# Redesigning a Nanobody Against a DUF3576 Domain-Containing Protein

The target is the DUF3576 domain-containing protein from Rhodospirillales, possibly one domain of it.

Target sequence: MKKHFSSLLAAAFLLSGCSWLSALNPWAEEKPAAETREVVPEARGVNRYLWQASLEKMSKMPLLKTDLENGTIVSDWMVVNGVPDEKFKITVRVLCPELRADGLKVNVSKMNRIGGEWVQSQPDRRLAGEIEKIILKQASVLYRRAVAAGEE

Starting nanobody, numbered sequentially from its first residue: QVQLVESGGGSVQAGGSLRLSCAASGSIFSIIQMGWYRQAPGKQRELVAAIFSDGSTKYADFVKGRFTISRDNAKNTVYLQMNSLKPEDTAVYYCKALAYVRRNTGETYDYWGQGTQVTVSS

Predicted structure:
Amino acid sequence: MKKHFSSLLAAAFLLSGCSWLSALNPWAEEKPAAETREVVPEARGVNRYLWQASLEKMSKMPLLKTDLENGTIVSDWMVVNGVPDEKFKITVRVLCPELRADGLKVNVSKMNRIGGEWVQSQPDRRLAGEIEKIILKQASVLYRRAVAAGEE
Amino acid sequence: QVQLVESGGGSVQAGGSLRLSCAASGSIFSIIQMGWYRQAPGKQRELVAAIFSDGSTKYADFVKGRFTISRDNAKNTVYLQMNSLKPEDTAVYYCKALAYVRRNTGETYDYWGQGTQVTVSS
Repeated sequence: MKKHFSSLLAAAFLLSGCSWLSALNPWAEEKPAAETREVVPEARGVNRYLWQASLEKMSKMPLLKTDLENGTIVSDWMVVNGVPDEKFKITVRVLCPELRADGLKVNVSKMNRIGGEWVQSQPDRRLAGEIEKIILKQASVLYRRAVAAGEE
Repeated sequence: QVQLVESGGGSVQAGGSLRLSCAASGSIFSIIQMGWYRQAPGKQRELVAAIFSDGSTKYADFVKGRFTISRDNAKNTVYLQMNSLKPEDTAVYYCKALAYVRRNTGETYDYWGQGTQVTVSS
């Protein structure tokens, strides 16, 4: 009976991921469109819009690893507020240089606290796909912005 | 290059307090998050506290309100105020920062401090 909770985790992840839309905060600089860069968007096999979107959506989670060369982002275990007996770990892999739905893979691991001990459990099977859709939507936004700015 | 310099570690009796500092220096465009991790002998490194770019915080369950993470943006410094210390808090404490390498790039880097020892005697 955890399906509604898994949907709440996805919703909490979405709310946490809204930071780039609303956040002009003191730790992150505004990203002006005019700044030219030595972007390594062609890290072999990694689409830059999928990567940037993945990092943005994952940025409000404690991250263990960000590896642009291999297109991998790994979170630490995270307990969602209001659900103290469940924790989740998210891995994102960007698998393709093109902006494609099958160029992105999300894996979700879950644990439940039982008797004071954390025990591996199964997340809602749809959760990874919901996270992939959110990342793809943001990547499409970033791509369209780049086209409008003459950068594509 | 970004360097993280930790300070404030040491020995204290149970029930005491320590304040750890972590100053970030070098070519930083923006910090995505900073945090404190700890590692006791024979144990895996674990998160203690994190602070994110929007100012929100996350604490490990074992903290139970005893520690407070904060930051000073003018100094690029993150603090961990540790109160009501227990012998179980004995560990090496590491500062970690995730930051963009350059403005307007997707490239990021994980920076780790050298660690500072915290010892809590009963």

All structures and binding changes below are computed, not measured: each change reflects how favorably a structure prediction model rated that variant's interface.

## Step 1: aspartate 54 to glutamate, arginine 102 to glycine, arginine 103 to histidine

With aspartate 54 to glutamate, arginine 102 to glycine and arginine 103 to histidine made together, predicted binding deteriorated sharply relative to the baseline, here the starting design. Asp54, in CDR2, had formed a salt bridge with the target's Lys60. Arg102 and Arg103, in CDR3, had no steady target contact. The model could not place the triple variant with confidence, so its new contacts cannot be read. Glutamate keeps the negative charge but is longer, which may have disturbed the pairing; the three mutations were never separated. The baseline stayed as it was.

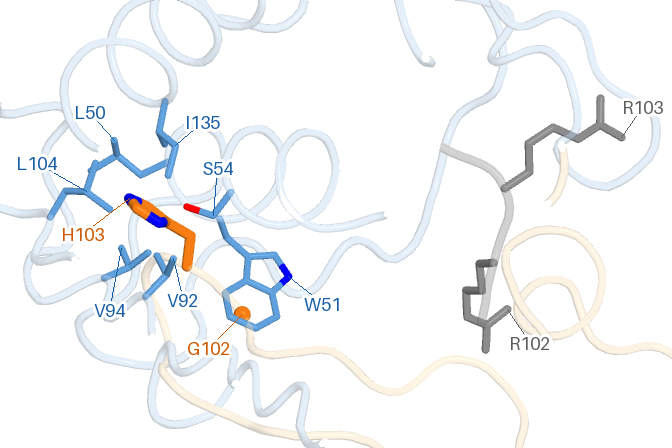
Close-up of arginine 103 to histidine and arginine 102 to glycine, laid onto the earlier design's pose, with old side chains gray, new ones orange and target residues such as Trp51 and Ser54 blue. Throughout, dashed lines are the polar contacts of just the one model drawn; only those that persist from model to model count as bonds in the text.

## Step 2: lysine 58 to aspartate

Once lysine 58 was changed to aspartate, the binder was predicted to grip the target far more tightly than the baseline did. Lys58, in CDR2, had packed against the target's Met78, and its side chain had hydrogen-bonded to the backbone of Val79. Asp58 gave up that hydrogen bond, kept Met78 and added packing on Pro62. Other binder acids, Asp54 and Asp61, paired with the target's Lys60 and Arg113, so a negative charge may simply have suited this region better than a positive one. Asp58 was carried forward into the new baseline.

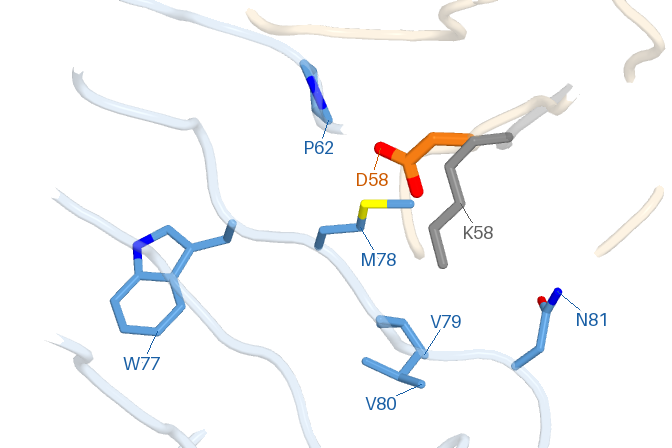
Close-up of lysine 58 to aspartate, with the target's Pro62, Met78 and Val79 among the residues drawn.

## Step 3: phenylalanine 52 to leucine

The phenylalanine 52 to leucine mutation was predicted to compromise affinity for the target severely. Residue 52 sits in CDR2, where Phe52 had packed on the target's Lys60, Met61 and Pro62. Leu52 touched the same three residues, but the whole pose shifted, and Ile32 in CDR1 lost its packing on the target's Ser59. Leucine is smaller and lacks the aromatic ring, so it may have filled this spot less well, though the contacts alone do not account for so large a drop. The baseline kept Phe52.

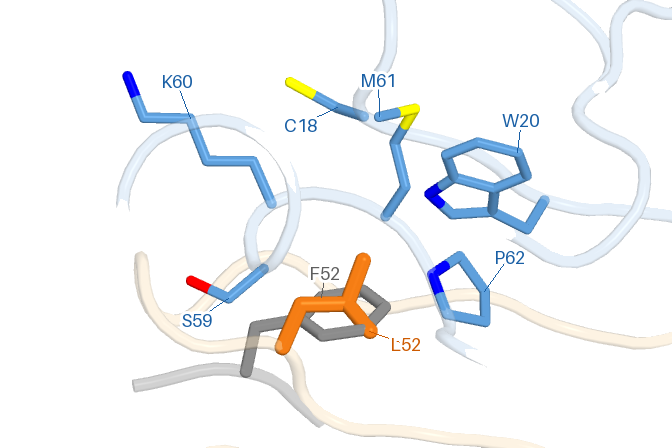
Close-up of phenylalanine 52 to leucine, the old binder laid onto the new pose, with the target's Lys60, Met61 and Pro62 among the residues drawn.

## Step 4: isoleucine 28 to leucine, isoleucine 51 to serine, arginine 103 to tyrosine

The form of the binder with isoleucine 28 to leucine, isoleucine 51 to serine and arginine 103 to tyrosine was predicted to grip the target far less tightly. None of the three residues had mattered much by contact: Ile28 (CDR1) had no steady partner, Ile51 (CDR2) only grazed the target's Trp27, and Arg103 (CDR3) only grazed Glu38. The model gave no pose reliable enough to interpret. Serine replaced a greasy side chain with a small polar one, a possible source of trouble, but the combination does not show which mutation was responsible. The baseline was unchanged.

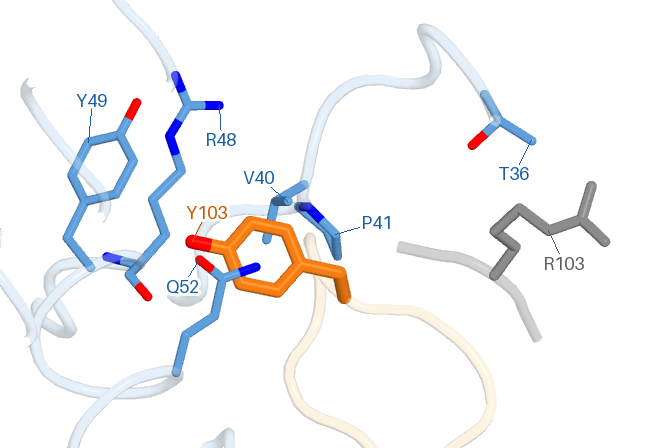
Close-up of arginine 103 to tyrosine, laid onto the earlier design's pose, with the target's Val40, Arg48 and Gln52 among the residues drawn.

## Step 5: serine 53 to aspartate

With serine 53 changed to aspartate, the binder was predicted to rank below the baseline. Ser53, in CDR2, had used its side chain to hydrogen-bond to the backbone of the target's Ala28. Asp53 instead formed a salt bridge with the target's Lys60, while Ile32 lost its packing on Ser59. A new salt bridge looks like a gain, yet Asp54 next door already offered Lys60 a negative partner, so a second acid may have added little. Ser53 was retained.

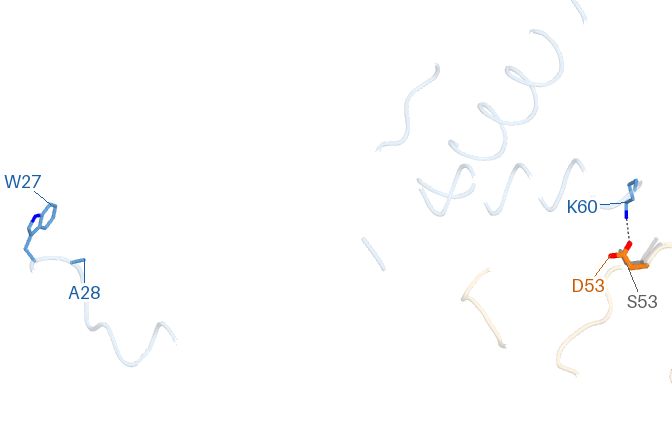
Close-up of serine 53 to aspartate, with the target's Trp27, Ala28 and Lys60 drawn.

## Step 6: isoleucine 28 to leucine

For isoleucine 28 to leucine on its own, predicted binding deteriorated relative to the baseline. Neither side chain, at this CDR1 position, made steady contact with the target. The one recorded change lay elsewhere: Asp58 lost its packing on the target's Met78. The two side chains are equally greasy and differ only in shape, so the contacts do not really explain the result. It does suggest that this mutation was no help in step 4 either. Ile28 stayed.

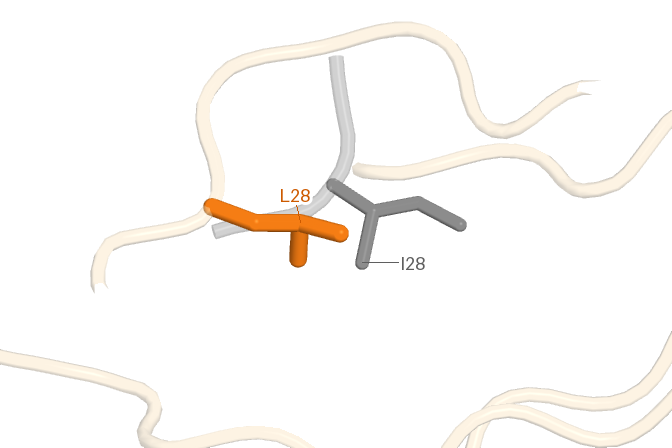
Close-up of isoleucine 28 to leucine, with no target residue close enough to be drawn.

## Step 7: phenylalanine 29 to arginine

Once phenylalanine 29 was changed to arginine, the binder was predicted to grip the target more tightly than the baseline did. Position 29 is in CDR1, and neither Phe29 nor Arg29 made steady contact with the target. Ile32 even lost its packing on the target's Ser59, a loss also seen in the weaker variants of steps 3 and 5, so that contact alone was a poor guide to ranking. The mutation exchanged a greasy ring for a positive charge, but the contacts do not show why this helped. Arg29 joined Asp58 in the new baseline.

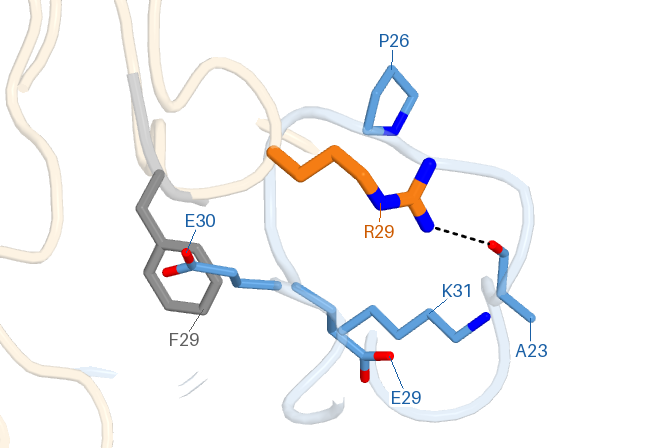
Close-up of phenylalanine 29 to arginine, the old binder laid onto the new pose, with the target's Pro26, Glu29 and Glu30 among the residues drawn.

## Step 8: phenylalanine 52 to leucine, arginine 102 to asparagine, asparagine 104 to arginine

The trio of phenylalanine 52 to leucine, arginine 102 to asparagine and asparagine 104 to arginine was predicted to boost affinity for the target. The pose shifted. Leu52 kept the packing of Phe52 on the target's Lys60, Met61 and Pro62 and added Met78. In CDR3, Arg102 had barely reached the target's Glu38, and Asn102 had no steady contact; Arg104 gained a hydrogen bond from its backbone to Gln52. Ser53 gained hydrogen bonds to the target's Ser59, while Asp54 lost its salt bridge with Lys60.

The added polar contacts may have outweighed the lost salt bridge. Leucine 52 had done badly alone in step 3, on a baseline that still had Phe29, so its value seemed to depend on its surroundings, and no single mutation can take the credit. All three were carried forward.

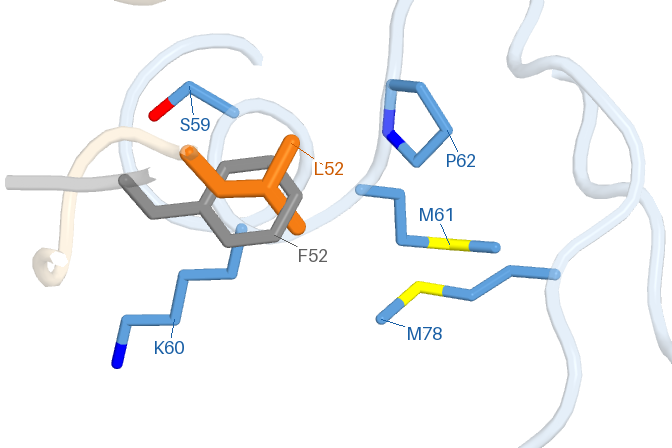
Close-up of phenylalanine 52 to leucine, with the target's Lys60, Met61, Pro62 and Met78 among the residues drawn.

## Step 9: tyrosine 100 to histidine

The tyrosine 100 to histidine form of the binder was predicted to grip the target about as tightly as the baseline. Tyr100, in CDR3, had packed on the target's Leu55; His100 only brushed it. Thr108 now packed on Leu55, which may have made up for the smaller ring. Against that, the Ser53 side chain lost its hydrogen bond to the side chain of Ser59, and Arg104 came close to the target's Arg48, a like charge. The baseline kept Tyr100.

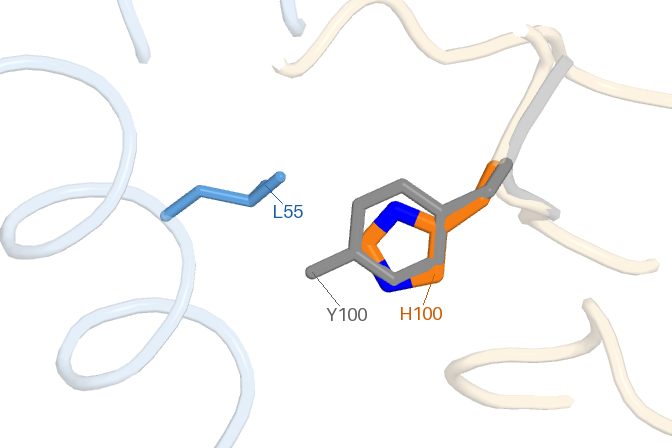
Close-up of tyrosine 100 to histidine, the old binder laid onto the new pose, with the target's Leu55 drawn.

## Step 10: leucine 52 to lysine

With leucine 52 changed to lysine, the binder was predicted to rank below the baseline. Leu52 had packed on the target's Lys60, Met61, Pro62 and Met78. Lys52 replaced that with a side-chain hydrogen bond to the backbone of Lys60. The pose shifted, bringing Tyr37 and Leu47 to the target's Asp76 and Asp61 to Trp118, but Gln33 and Ser53 lost hydrogen bonds to Ser59. A positive charge probably suited this largely greasy patch, with a lysine in it, less well than leucine did. Leu52 stayed.

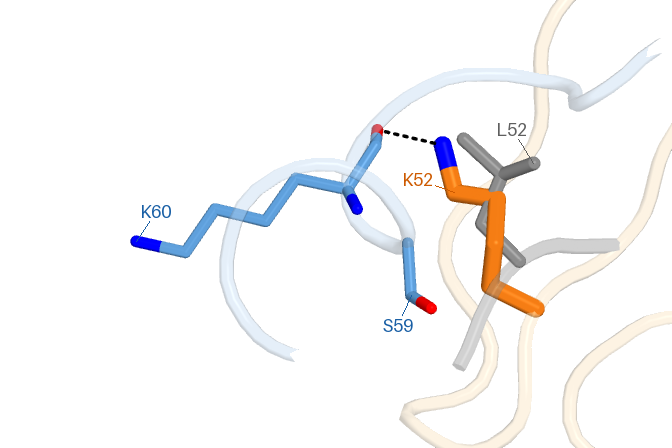
Close-up of leucine 52 to lysine, the old binder laid onto the new pose, with the target's Ser59 and Lys60 drawn.

## Step 11: arginine 104 to histidine

For arginine 104 to histidine, predicted binding persisted essentially unchanged relative to the baseline. Arg104, in CDR3, had held the target's Gln52 through a backbone hydrogen bond. His104 kept that bond and added a side-chain hydrogen bond to the target's Arg48. The extra bond brought no predicted gain, and the baseline kept Arg104.

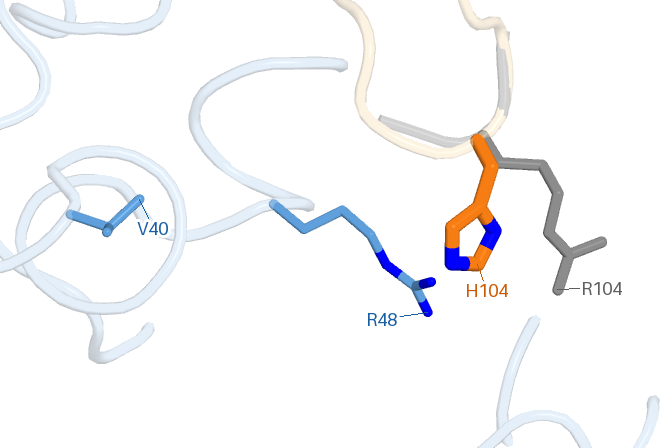
Close-up of arginine 104 to histidine, with the target's Val40 and Arg48 drawn.

## Step 12: aspartate 110 to phenylalanine

Once aspartate 110 was changed to phenylalanine, the binder was predicted to grip the target about as tightly as the baseline did. Asp110, in CDR3, had barely touched the target's Leu64. Phe110 packed on Leu63, Leu64, Lys65 and Thr66, as a large greasy ring beside leucines might. The side-chain hydrogen bond between Ser53 and the target's Ser59 was lost, which may have offset the gain. Asp110 was kept.

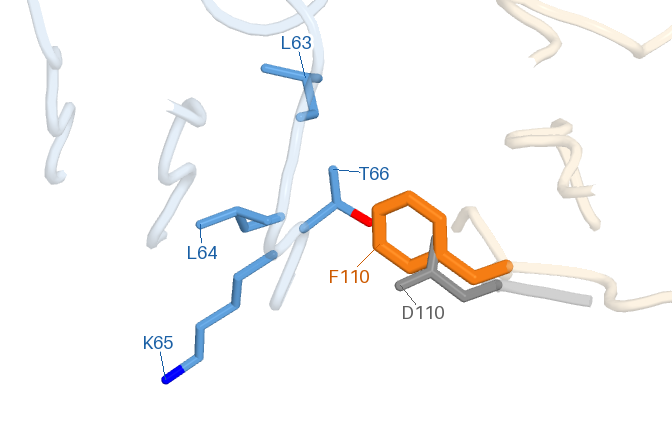
Close-up of aspartate 110 to phenylalanine, with the target's Leu63, Leu64, Lys65 and Thr66 drawn.

## Step 13: aspartate 110 to methionine

The aspartate 110 to methionine mutation was predicted to compromise affinity for the target. Unlike Phe110, Met110 packed on the target's Ser59 rather than on the leucines, and the pose shifted. Leu52 and Asp54 both lost their packing on Lys60, and Ser53 lost its side-chain hydrogen bond to Ser59. That last loss also occurred in steps 9 and 12 without a predicted penalty, so the disturbed packing on Lys60 is the likelier reason. The baseline stayed the same.

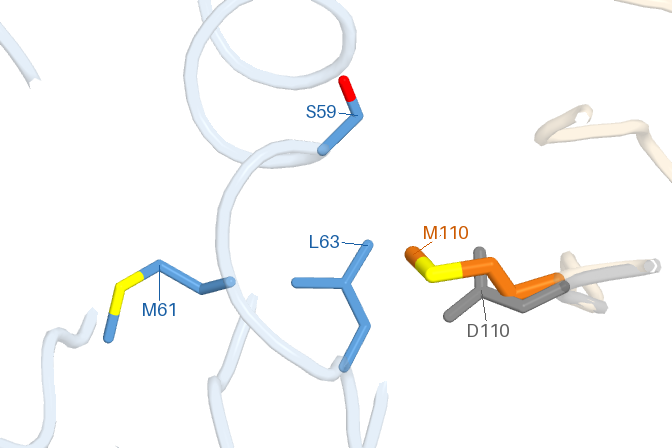
Close-up of aspartate 110 to methionine, the old binder laid onto the new pose, with the target's Ser59, Met61 and Leu63 drawn.

## Step 14: arginine 104 to glutamate

The arginine 104 to glutamate form of the binder was predicted to grip the target just as tightly as the baseline. Even with the charge reversed, the backbone hydrogen bond to the target's Gln52 survived. Since that bond does not involve the side chain, the change of charge may have mattered little. Arg104 remained in the baseline.

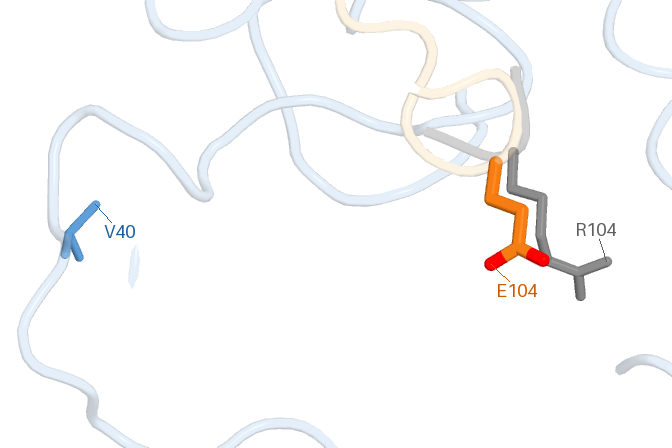
Close-up of arginine 104 to glutamate, with the target's Val40 drawn.

## Step 15: arginine 104 to valine

With arginine 104 changed to valine, the binder was predicted to rank alongside the baseline. This time the backbone hydrogen bond to Gln52 was gone, and Val104 only grazed the target's Arg48 and Gln52. Positive, negative and greasy side chains had now all scored alike here, so neither the side chain nor that hydrogen bond appeared critical. The baseline was not changed.

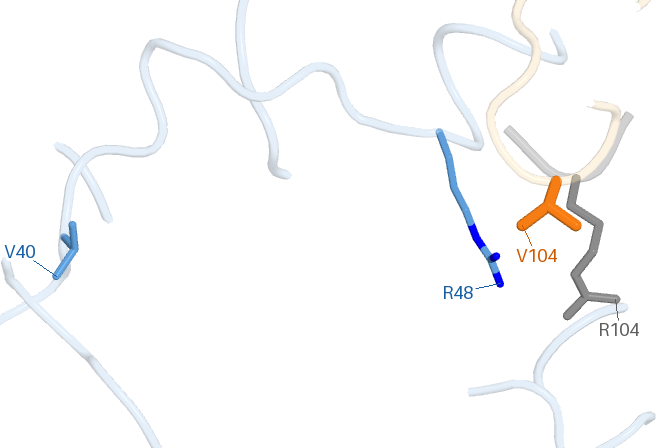
Close-up of arginine 104 to valine, with the target's Val40 and Arg48 drawn.

## Step 16: leucine 98 to isoleucine

For leucine 98 to isoleucine, predicted binding held steady relative to the baseline. Leu98, in CDR3, had packed on the target's Leu63 and Thr66. Ile98 kept Leu63 but lost Thr66, while Ile32 gained packing on Leu55. Isoleucine is as greasy as leucine and similar in size, which probably explains the tolerance. Leu98 stayed.

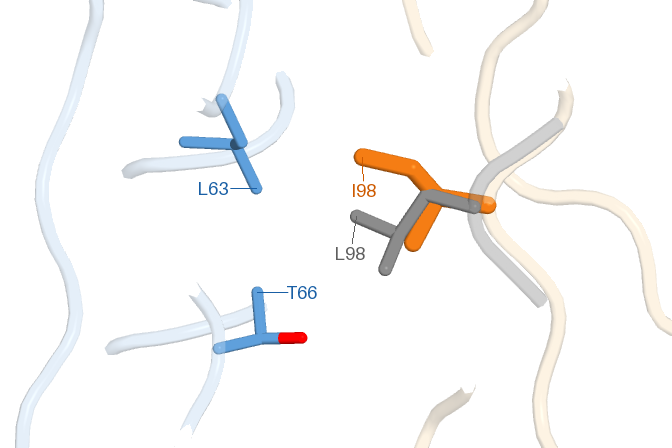
Close-up of leucine 98 to isoleucine, with the target's Leu63 and Thr66 drawn.

## Step 17: glutamine 33 to arginine, serine 53 to threonine, leucine 98 to tryptophan

Once glutamine 33 to arginine, serine 53 to threonine and leucine 98 to tryptophan were made together, the binder was predicted to grip the target far more loosely than the baseline did. All three positions had been in use. The Gln33 side chain, in CDR1, hydrogen-bonded to the backbone of the target's Ser59, Met61 and Leu63; Ser53 hydrogen-bonded to Ser59 and Lys60; Leu98 packed on Leu63 and Thr66. No trustworthy pose emerged. Each new side chain was bulkier, so crowding is plausible, but the mutations cannot be told apart. None was kept.

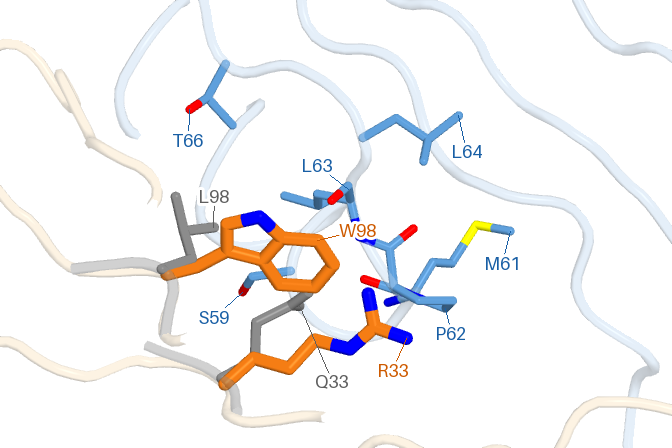
Close-up of glutamine 33 to arginine and leucine 98 to tryptophan, laid onto the earlier design's pose, with the target's Ser59, Met61 and Leu63 among the residues drawn.

## Step 18: isoleucine 32 to alanine

The isoleucine 32 to alanine mutation was predicted to compromise affinity for the target severely. Ile32, in CDR1, had only grazed the target's Leu55 and Ser59, and Ala32 reached neither. The pose shifted: Tyr37 gained contacts with Leu64 and Asp76, but Ser53 lost its hydrogen bonds to Ser59. Alanine removes much of the greasy bulk, which may have helped hold the binding pose. Ile32 stayed.

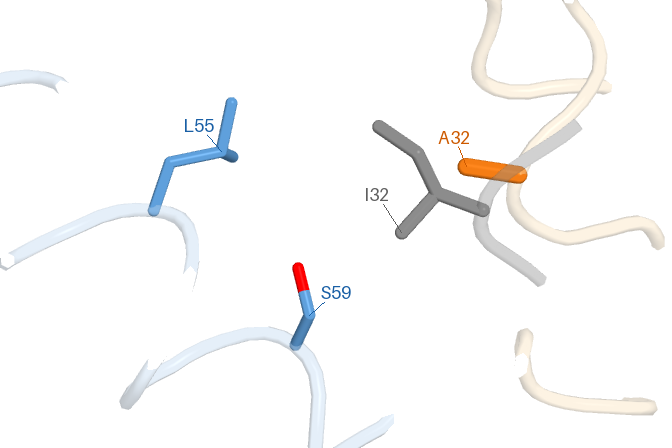
Close-up of isoleucine 32 to alanine, with the target's Leu55 and Ser59 drawn.

## The best design

The best design was the baseline set in step 8, carrying Arg29, Leu52, Asp58, Asn102 and Arg104. It was predicted to bind far better than the starting nanobody.

Final sequence: QVQLVESGGGSVQAGGSLRLSCAASGSIRSIIQMGWYRQAPGKQRELVAAILSDGSTDYADFVKGRFTISRDNAKNTVYLQMNSLKPEDTAVYYCKALAYVNRRTGETYDYWGQGTQVTVSS

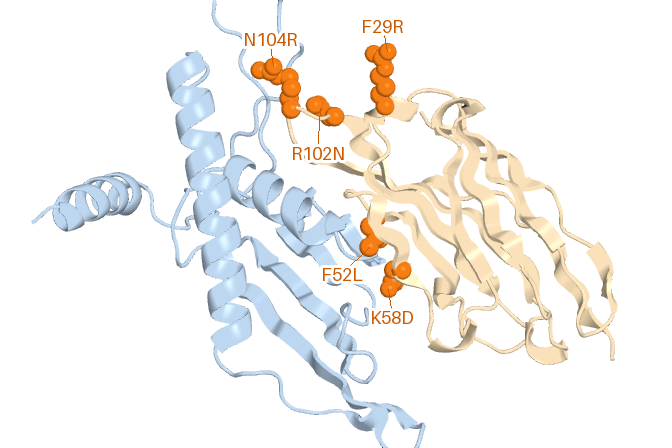
The whole final complex, with the target pale blue, the binder pale orange and the side chains that differ from the start shown as orange spheres.

## What this target wants from a binder

The predictions favor a CDR2 that sets a compact greasy side chain and small polar or acidic ones against the target's stretch from Ser59 to Pro62 and Met78. At 52, leucine worked in the final setting and lysine did not, though leucine had failed in an earlier one. At 53, serine was preferred to aspartate; threonine was tried only in company. At 58, aspartate clearly beat lysine.

In CDR1, Gln33 supplied side-chain hydrogen bonds to the target's backbone, but it was never tested alone. Isoleucine was favored over alanine at 32 and over leucine at 28, and arginine over phenylalanine at 29, even though 28 and 29 made no steady contact.

In CDR3, position 98 called for a medium-sized greasy side chain, either leucine or isoleucine. Tyrosine and histidine were equally acceptable at 100, and position 104 accepted everything tried. At 110, aspartate and phenylalanine did equally well, and methionine did worse. Lys96, which hydrogen-bonded to the backbone of Leu63, and Asp61, which paired with Arg113, were never changed, so their importance is untested.

The predictions advise against a positive charge at 52 or 58, trimming Ile32, and assuming that a new contact means tighter binding. Both triple mutants that touched Asp54 or Gln33 lost a reliable pose, so changes there are best tried singly.